The target is an ErfK/YbiS/YcfS/YnhG family protein from Actinomycetes: MKASQTGYRLVVARKDHRLRVYDKQAVVLDEPTAVGTGDTPTPGGKFYLTELLQPRNPAGAYGPYAFGLSGFSTTLESFEGRAPVIGIHGTNQPNLLGQDVSHGCIRVSNDVITRLARLLPLGTPVEIVA

The starting binder is a nanobody: QVQLVESGGGLVQAGGSLRLSCAASGSTGSKVKSGWYRQAPGKQRELVAVIKSGGTPDYADSVEGRSTISSDNAKNTVYLQLSSLKPEDTAVYYCNAVYSHPPFSDFYSVYWGQGTQVTVSS

Predicted starting complex, target first:
């Protein structure tokens, strides 16, 4: 769903630990997330999807896919040994969904990130709220 | 940055054939694999065929024996030949491509095309 996508937008509610995809007014996906800790918070604001990445190890900490968000570089180098940056990715610890456990990135289940990777074109708006 | 453009879709009678093309432009890293996916109305996007660099294809059960994926590296183009088409093959067909990034990346970049409509009439 790339060239003709209109009306798709992502909303991440940090306190509720929910990620929702809207197609115009309809909620087409509503799934749990993990977000950043108080010390490494997931920033609020308006962003958009800038890149789609596939980790070499889909069973690893990032799961099978990762999206980069605007305002920060969301490369592997941005995840390792550096200040937290914003991405949305899978996880090998699905039991931590619903918690404030990351270094700023938004985690979803591996099934969810795979669905997002196949649904959302780059440029899709993302709003991160409290 | 890579752009993928699908072509070759259209309206075809059941039992007919189509050849879909996915031309890549731009450059990044080395290509690892390419794939064709499809999405029928009201369904999630599903894999149809994938070809790894080096030419090893794999097919979804629904198209096994009725499809061939191939690549022409000189033209940066990947093809999907569909034959014995059925009305249930009606969908938007998307190509994707996966690239490795040098140096030292633990991630691949994934690019999608915009899709080409295939409609199979009875």
């Amino acid at each position: 769903m790339k060239a003709s996508q209109t009306g798709y937008r992502l909303v991440v509610a940090r306190k509720d630990h929910r990620l929702r995809v809207y197609d115009k007014q309809a909620v087409v996906l509503d799934e749990p997330t993990a977000v950043g800790t108080g010390d490494t918070p997931t920033p609020g604001g308006k962003f958009y999807l800038t890149e789609l990445l596939q980790p070499r190890n889909p069973a690893g900490a990032y799961g099978p896919y990762a999206f980069g968000l605007s305002g920060f570089s969301t490369t592997l180098e941005s995840f390792e040994g550096r200040a937290p940056v914003i991405g949305i990715h899978g996880t090998n610890q699905p039991n931590l969904l619903g918690q404030d456990v990351s270094h700023g990135c938004i985690r979803v289940s591996n099934d969810v990130i795979t669905r997002l990777a196949r649904l959302l074109p780059l440029g899709t708006p993302v709003e991160i709220v409290a | 940055q890579v752009q993928l453009v699908e072509s070759g879709g259209g309206l075809v009678q059941a039992g007919g054939s189509l050849r879909l093309s996915c031309a890549a432009s731009g450059s990044t890293g080395s290509k690892v694999k390419s794939g064709w996916y499809r999405q029928a109305p009201g369904k999630q996007r599903e894999l149809v065929a994938v070809i790894k660099s080096g030419g090893t294809p794999d097919y979804a059960d629904s198209v096994e024996g009725r499809s061939t994926i191939s690549s022409d590296n000189a033209k940066n183009t990947v093809y999907l030949q569909l034959s014995s088409l059925k009305p249930e093959d009606t969908a938007v067909y998307y190509c994707n491509a996966v690239y490795s990034h040098p140096p030292f990346s633990d991630f691949y970049s994934v690019y999608w095309g915009q899709g080409t409509q295939v409609t199979v009439s009875s």

The site centres on a target strand running through L52, L53, Q54 and P55, followed by R56 in a loop. Numbering is sequential along each chain, not an antibody scheme. The binder's CDR3 lies alongside, with D106, Y108 and V110 hydrogen-bonded backbone to backbone with target R56, Q54 and L52, respectively. Binder F107 rests against target L53, P55 and Y62, while framework residues R45 and W112 meet a target helix at A117 and R118.

All structures and outcomes here come from comparing computed predictions, not from measurements. Each design is made from, and judged against, the best so far, called the baseline.

## Design 1: D106->L/Y108->I/S109->I

The modelled interface deteriorates sharply. No reliable pose emerges, so the new contacts are unknown. Binder Y108 originally lies against target Q54 and R56 and hydrogen-bonds to R56. Isoleucine has neither its ring nor its hydroxyl, though any of these mutations could be responsible.

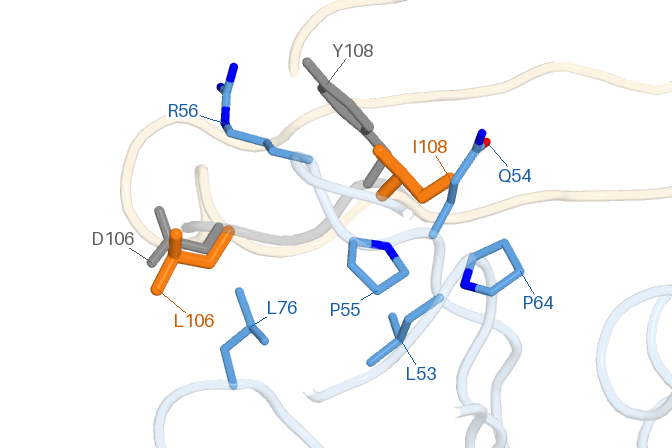
Y108->I and D106->L laid onto the baseline pose near target Q54 and R56, with old side chains gray, new ones orange and target residues blue. Each close-up shows one of several predicted models, with close polar atoms joined by dashes; the text goes by what most predictions agree on, which may be fewer bonds.

## Design 2: S105->D/D106->T

These mutations make the modelled interface deteriorate severely, and the binder cannot be placed with confidence. Both original residues hold target R56 through their backbones, so the new side chains may disturb the loop's shape.

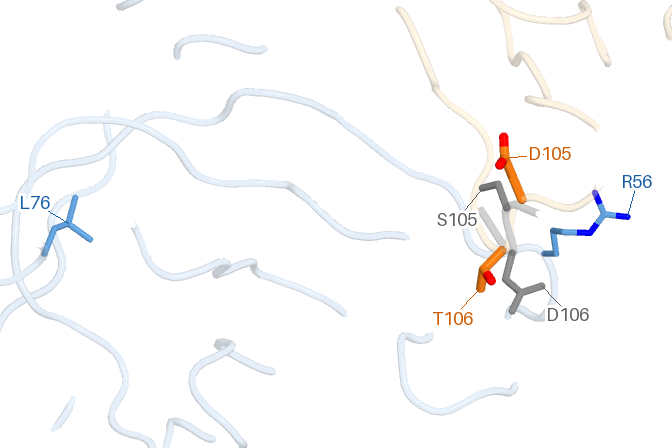
S105->D and D106->T beside target R56 and L76.

## Design 3: F104->Y/S109->R

The modelled interface improves greatly, and both mutations enter the baseline. Binder F104 has no stable contact, whereas Y104 settles against the target loop at R82, A83 and P84. Binder S109 only grazes target L52 and L53, but the long, positive R109 forms a salt bridge with target E51.

The pose shifts, and binder F107 also reaches target P84 and I86. Charge pairing and broader packing plausibly both help, but their shares cannot be separated.

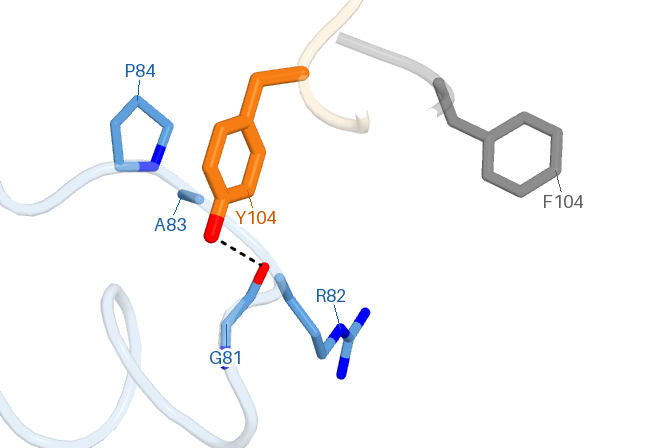
F104->Y by target R82, A83 and P84, with the old binder laid onto the new pose.

## Design 4: G29->F/S105->E

Here the modelled interface deteriorates. Binder position 29, in CDR1, has no lasting contact before or after, and E105 keeps serine's backbone hydrogen bond to target R56. The contacts do not explain the decline.

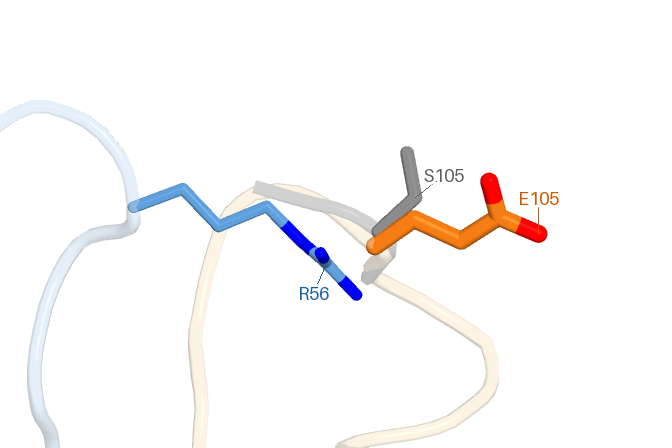
S105->E next to target R56.

## Design 5: V98->I/Y104->I/Y108->W

The modelled interface deteriorates steeply. Binder I104 gives up tyrosine's hold on target R82, A83 and P84, and binder F107 loses target P84 and I86. Binder W108 keeps the backbone pairing and still leans on target R56, but no longer hydrogen-bonds to it. Binder position 98 only brushes target Q54 either way. Lost packing around the target loop is a likely contributor.

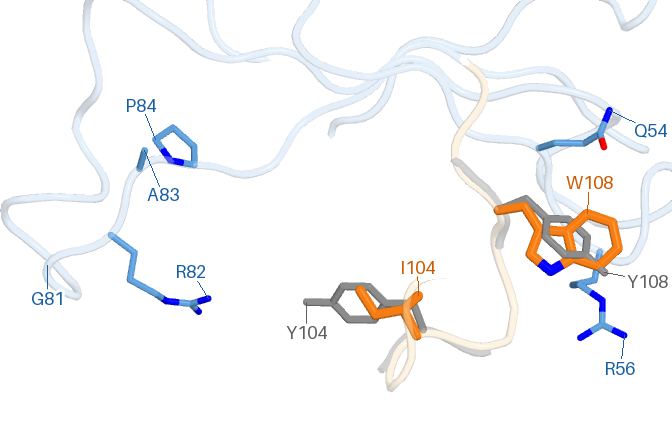
Y108->W and Y104->I with target Q54, R56 and G81 through P84.

## Design 6: S105->Q/Y108->T/V110->W

A large deterioration of the modelled interface follows, with no dependable pose. In the baseline, all these positions make backbone hydrogen bonds to the target. Threonine removes the ring lying on target R56, and tryptophan may crowd the spot where valine meets target L52, but both explanations are tentative.

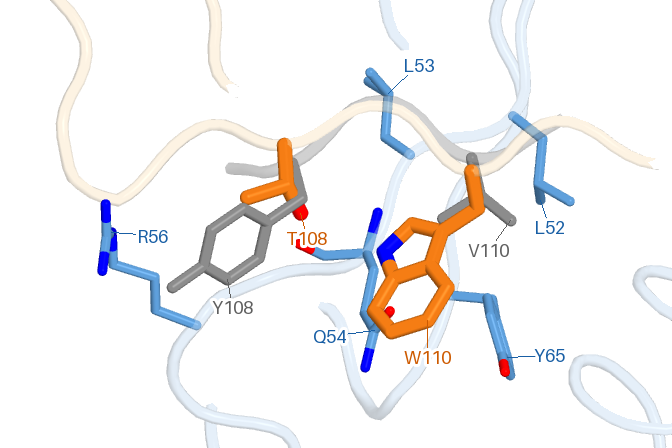
V110->W and Y108->T laid onto the baseline pose near target L52, Q54, R56 and Y65.

## Design 7: Y104->M/D106->A

The modelled interface is essentially unchanged, and the baseline stays. Binder M104 trades tyrosine's loop contacts for target I86, while binder F107 loses target P84. The flexible, nonpolar methionine may compensate through its new packing. Binder A106 retains the backbone bond to target R56, suggesting that aspartate's charge is dispensable.

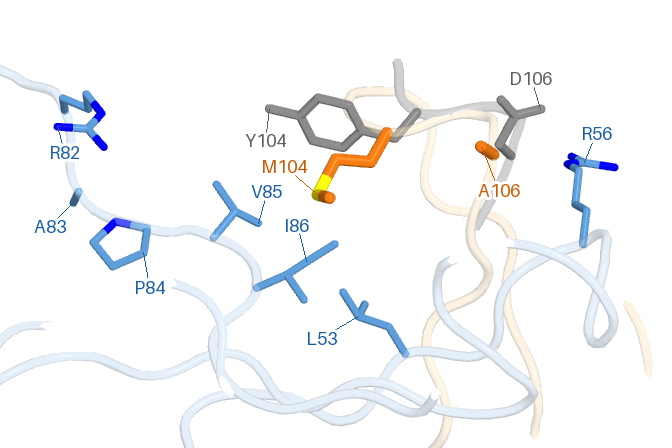
Y104->M and D106->A among target R56, R82, P84 and I86.

## Design 8: S30->P/P103->E/S105->E

The modelled interface improves, making this design the baseline. Binder positions 30 and 103 make no steady contact in either form, and E105 now only skims target R56, without serine's backbone bond. Added negative charge might suit a site bearing R56 and R82, but no direct contact at these positions explains the gain. S105->E also appears in design 4, with the opposite outcome, so it cannot be credited alone.

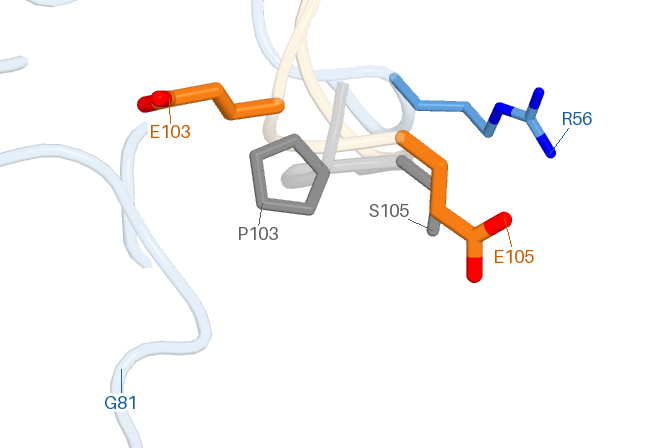
S105->E and P103->E with target R56 and G81.

## Design 9: H101->R/Y104->T/Y111->F

With these mutations the modelled interface deteriorates heavily. Binder R101 replaces histidine's glancing contacts with a salt bridge to target E51 and packing against L53. However, the short T104 loses the target loop, and binder F107 loses target A83, P84 and I86. Binder position 111 stays unengaged. The new salt bridge apparently cannot offset the lost packing.

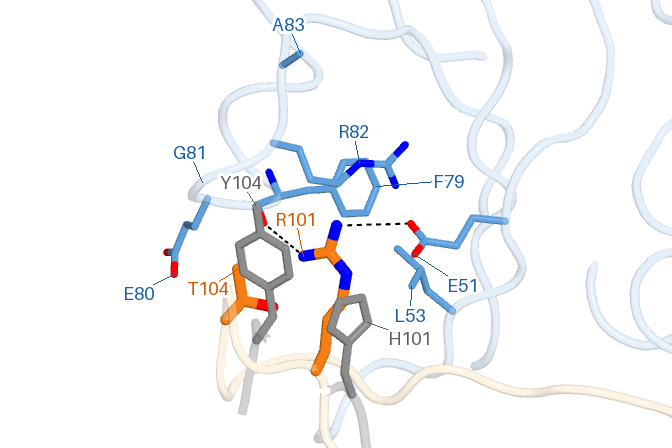
H101->R and Y104->T near target E51, L53, R82 and A83.

## Design 10: K52->Y/V98->A

The modelled interface deteriorates. Binder position 52, in CDR2, has no stable contact either way. Binder A98 now grazes target Q54 and binder V110 gains packing there, while binder F107 loses target A83. These small rearrangements offer no clear cause.

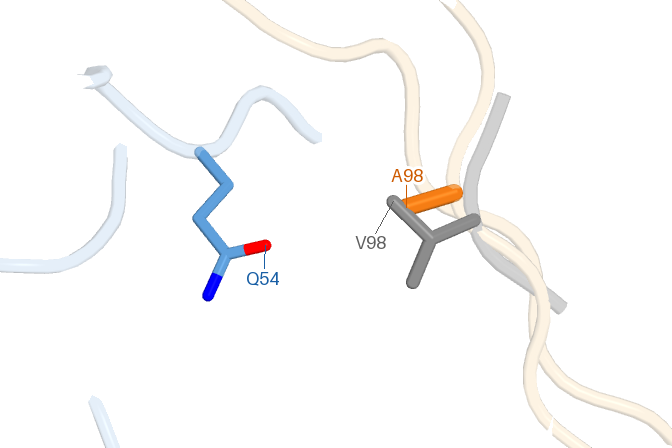
V98->A beside target Q54.

## Design 11: G54->D/P57->T

The modelled interface holds about level, and neither mutation is kept. Both binder positions lie in CDR2 and lack steady target contacts before and after, consistent with a neutral result.

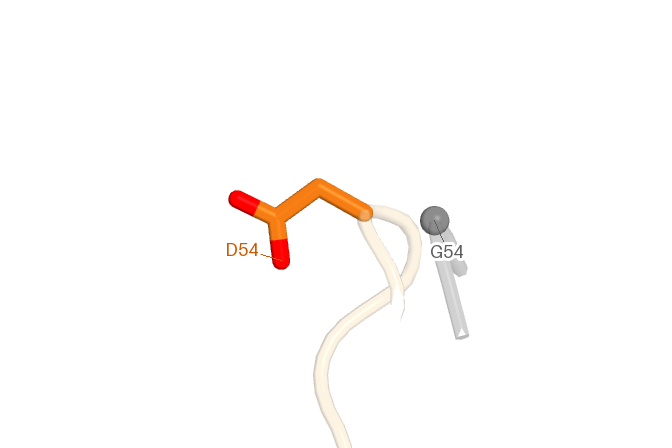
G54->D, with no target residue near enough to draw.

## Design 12: H101->N/D106->W

This pair makes the modelled interface deteriorate sharply. Binder H101 lightly touches target E51, L53 and P84, whereas N101 brushes only L53. Binder W106 keeps the backbone bond to target R56, and binder F107 loses target A83. The contact changes seem too modest for the outcome, although bulky tryptophan could strain CDR3.

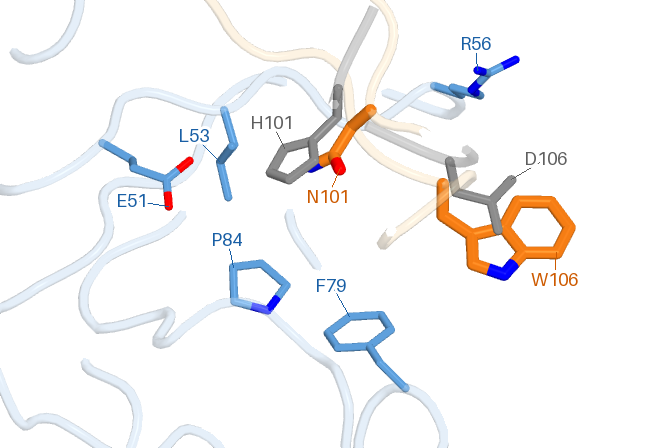
D106->W and H101->N with target E51, L53, R56 and P84.

## Design 13: D106->I/F107->L/Y108->L

The modelled interface deteriorates greatly. Binder F107 spans target L53, P55, Y62, A83, P84 and I86, but L107 reaches only P55. Binder I106 and L108 preserve their predecessors' contacts. This points to position 107, without isolating it: leucine seems too small for the largely hydrophobic patch that the ring covers.

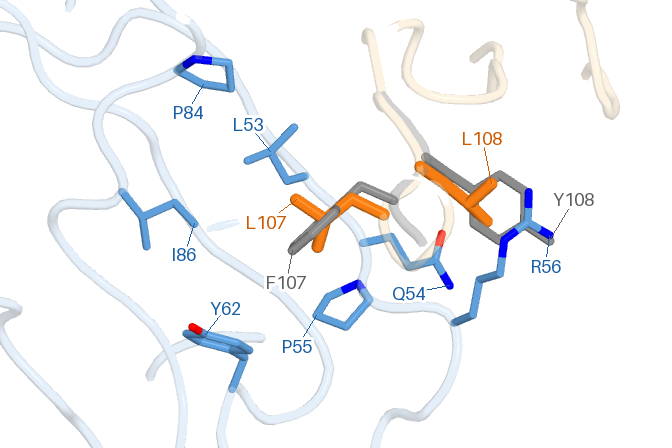
F107->L and Y108->L among target L53 through R56, Y62, P84 and I86.

## Design 14: Y108->F/V110->Y/Y111->F

In this design the modelled interface deteriorates. Binder F108 keeps tyrosine's contacts, and F111 remains unengaged. Binder Y110 extends its packing from target L52 to Q54 and Y65, and binder D106 gains a salt bridge with target R56. These additions leave the decline unexplained: more contact need not mean a better fit.

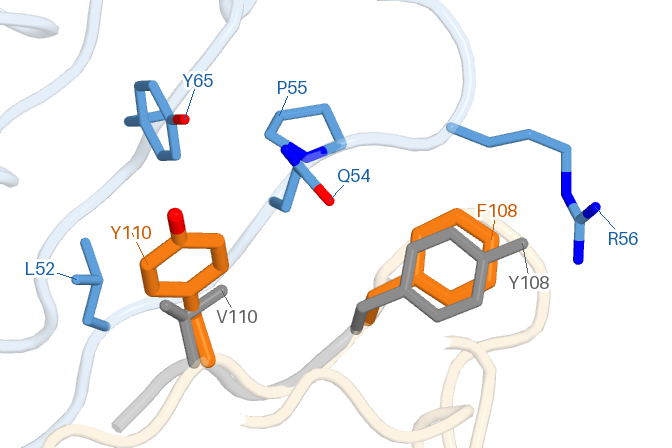
Y108->F and V110->Y near target L52, Q54, R56 and Y65.

## Design 15: Y104->S/Y108->V/R109->Y

The modelled interface deteriorates severely. Binder S104 loses the target loop, V108 loses target R56, and the uncharged Y109 lies against target E51 and L53 without a salt bridge. Binder H101 gains packing on target P84, but F107 loses target A83 and W112 releases the target helix. The damage is probably spread across the site.

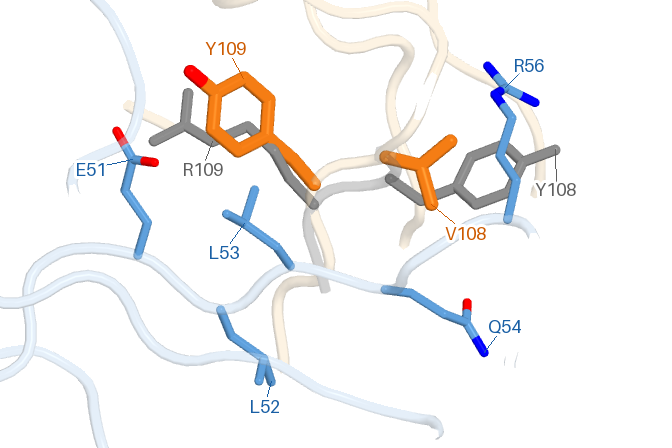
Y108->V and R109->Y along target E51 through Q54 and R56.

## Design 16: Y104->L/R109->N/Y111->A

These mutations cause the modelled interface to deteriorate. Binder L104 merely grazes target L53, F79 and P84. Binder N109 replaces the salt bridge with hydrogen bonds to target E51 and the L52 backbone, perhaps a partial substitute. Binder position 111 still lacks a steady contact. Elsewhere, binder V110 gains target Q54, F107 loses target A83 and P84, and W112 loses its hydrogen bond to target A117. Reduced loop packing again seems a likely cost.

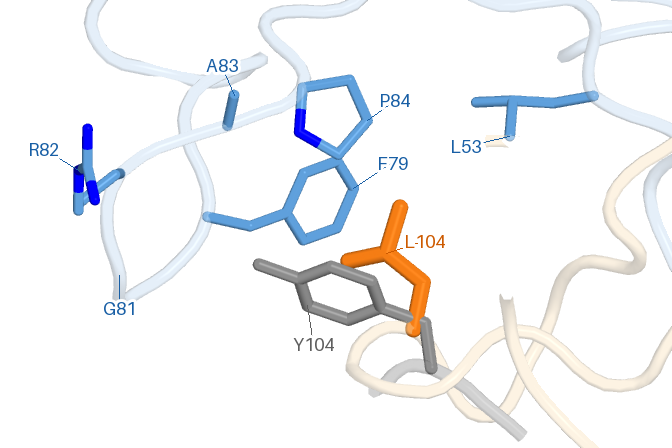
Y104->L near target L53, F79 and G81 through P84.

## The final design

Design 8 is the best overall, carrying S30->P/P103->E/F104->Y/S105->E/S109->R. Its modelled interface is confidently predicted and greatly improved over the start.

Its sequence is: QVQLVESGGGLVQAGGSLRLSCAASGSTGPKVKSGWYRQAPGKQRELVAVIKSGGTPDYADSVEGRSTISSDNAKNTVYLQLSSLKPEDTAVYYCNAVYSHPEYEDFYRVYWGQGTQVTVSS

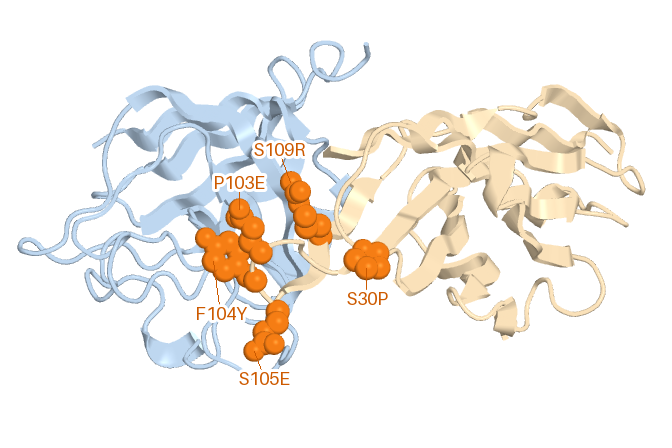
The final complex, with the target pale blue, the binder pale orange and side chains that differ from the start as orange spheres.

The predictions favor a CDR3 whose backbone at 106, 108 and 110 pairs with target R56, Q54 and L52, while framework R45 and W112 hold the helix. They favor aromatic F107 across the hydrophobic patch, positive R109 opposite target E51, and Y104 against the R82 to P84 loop, with methionine a possible alternative at 104. Tyrosine at 108 and compact valine at 110 remain unbeaten.

Because the mutations come in groups, the warnings are inferences. The predictions disfavor short or branched side chains at 104, bulky or branched ones at 106, a smaller residue at 107, and loss of the charge at 109. New contacts elsewhere do not appear to repay losing the packing of both Y104 and F107 against the target loop.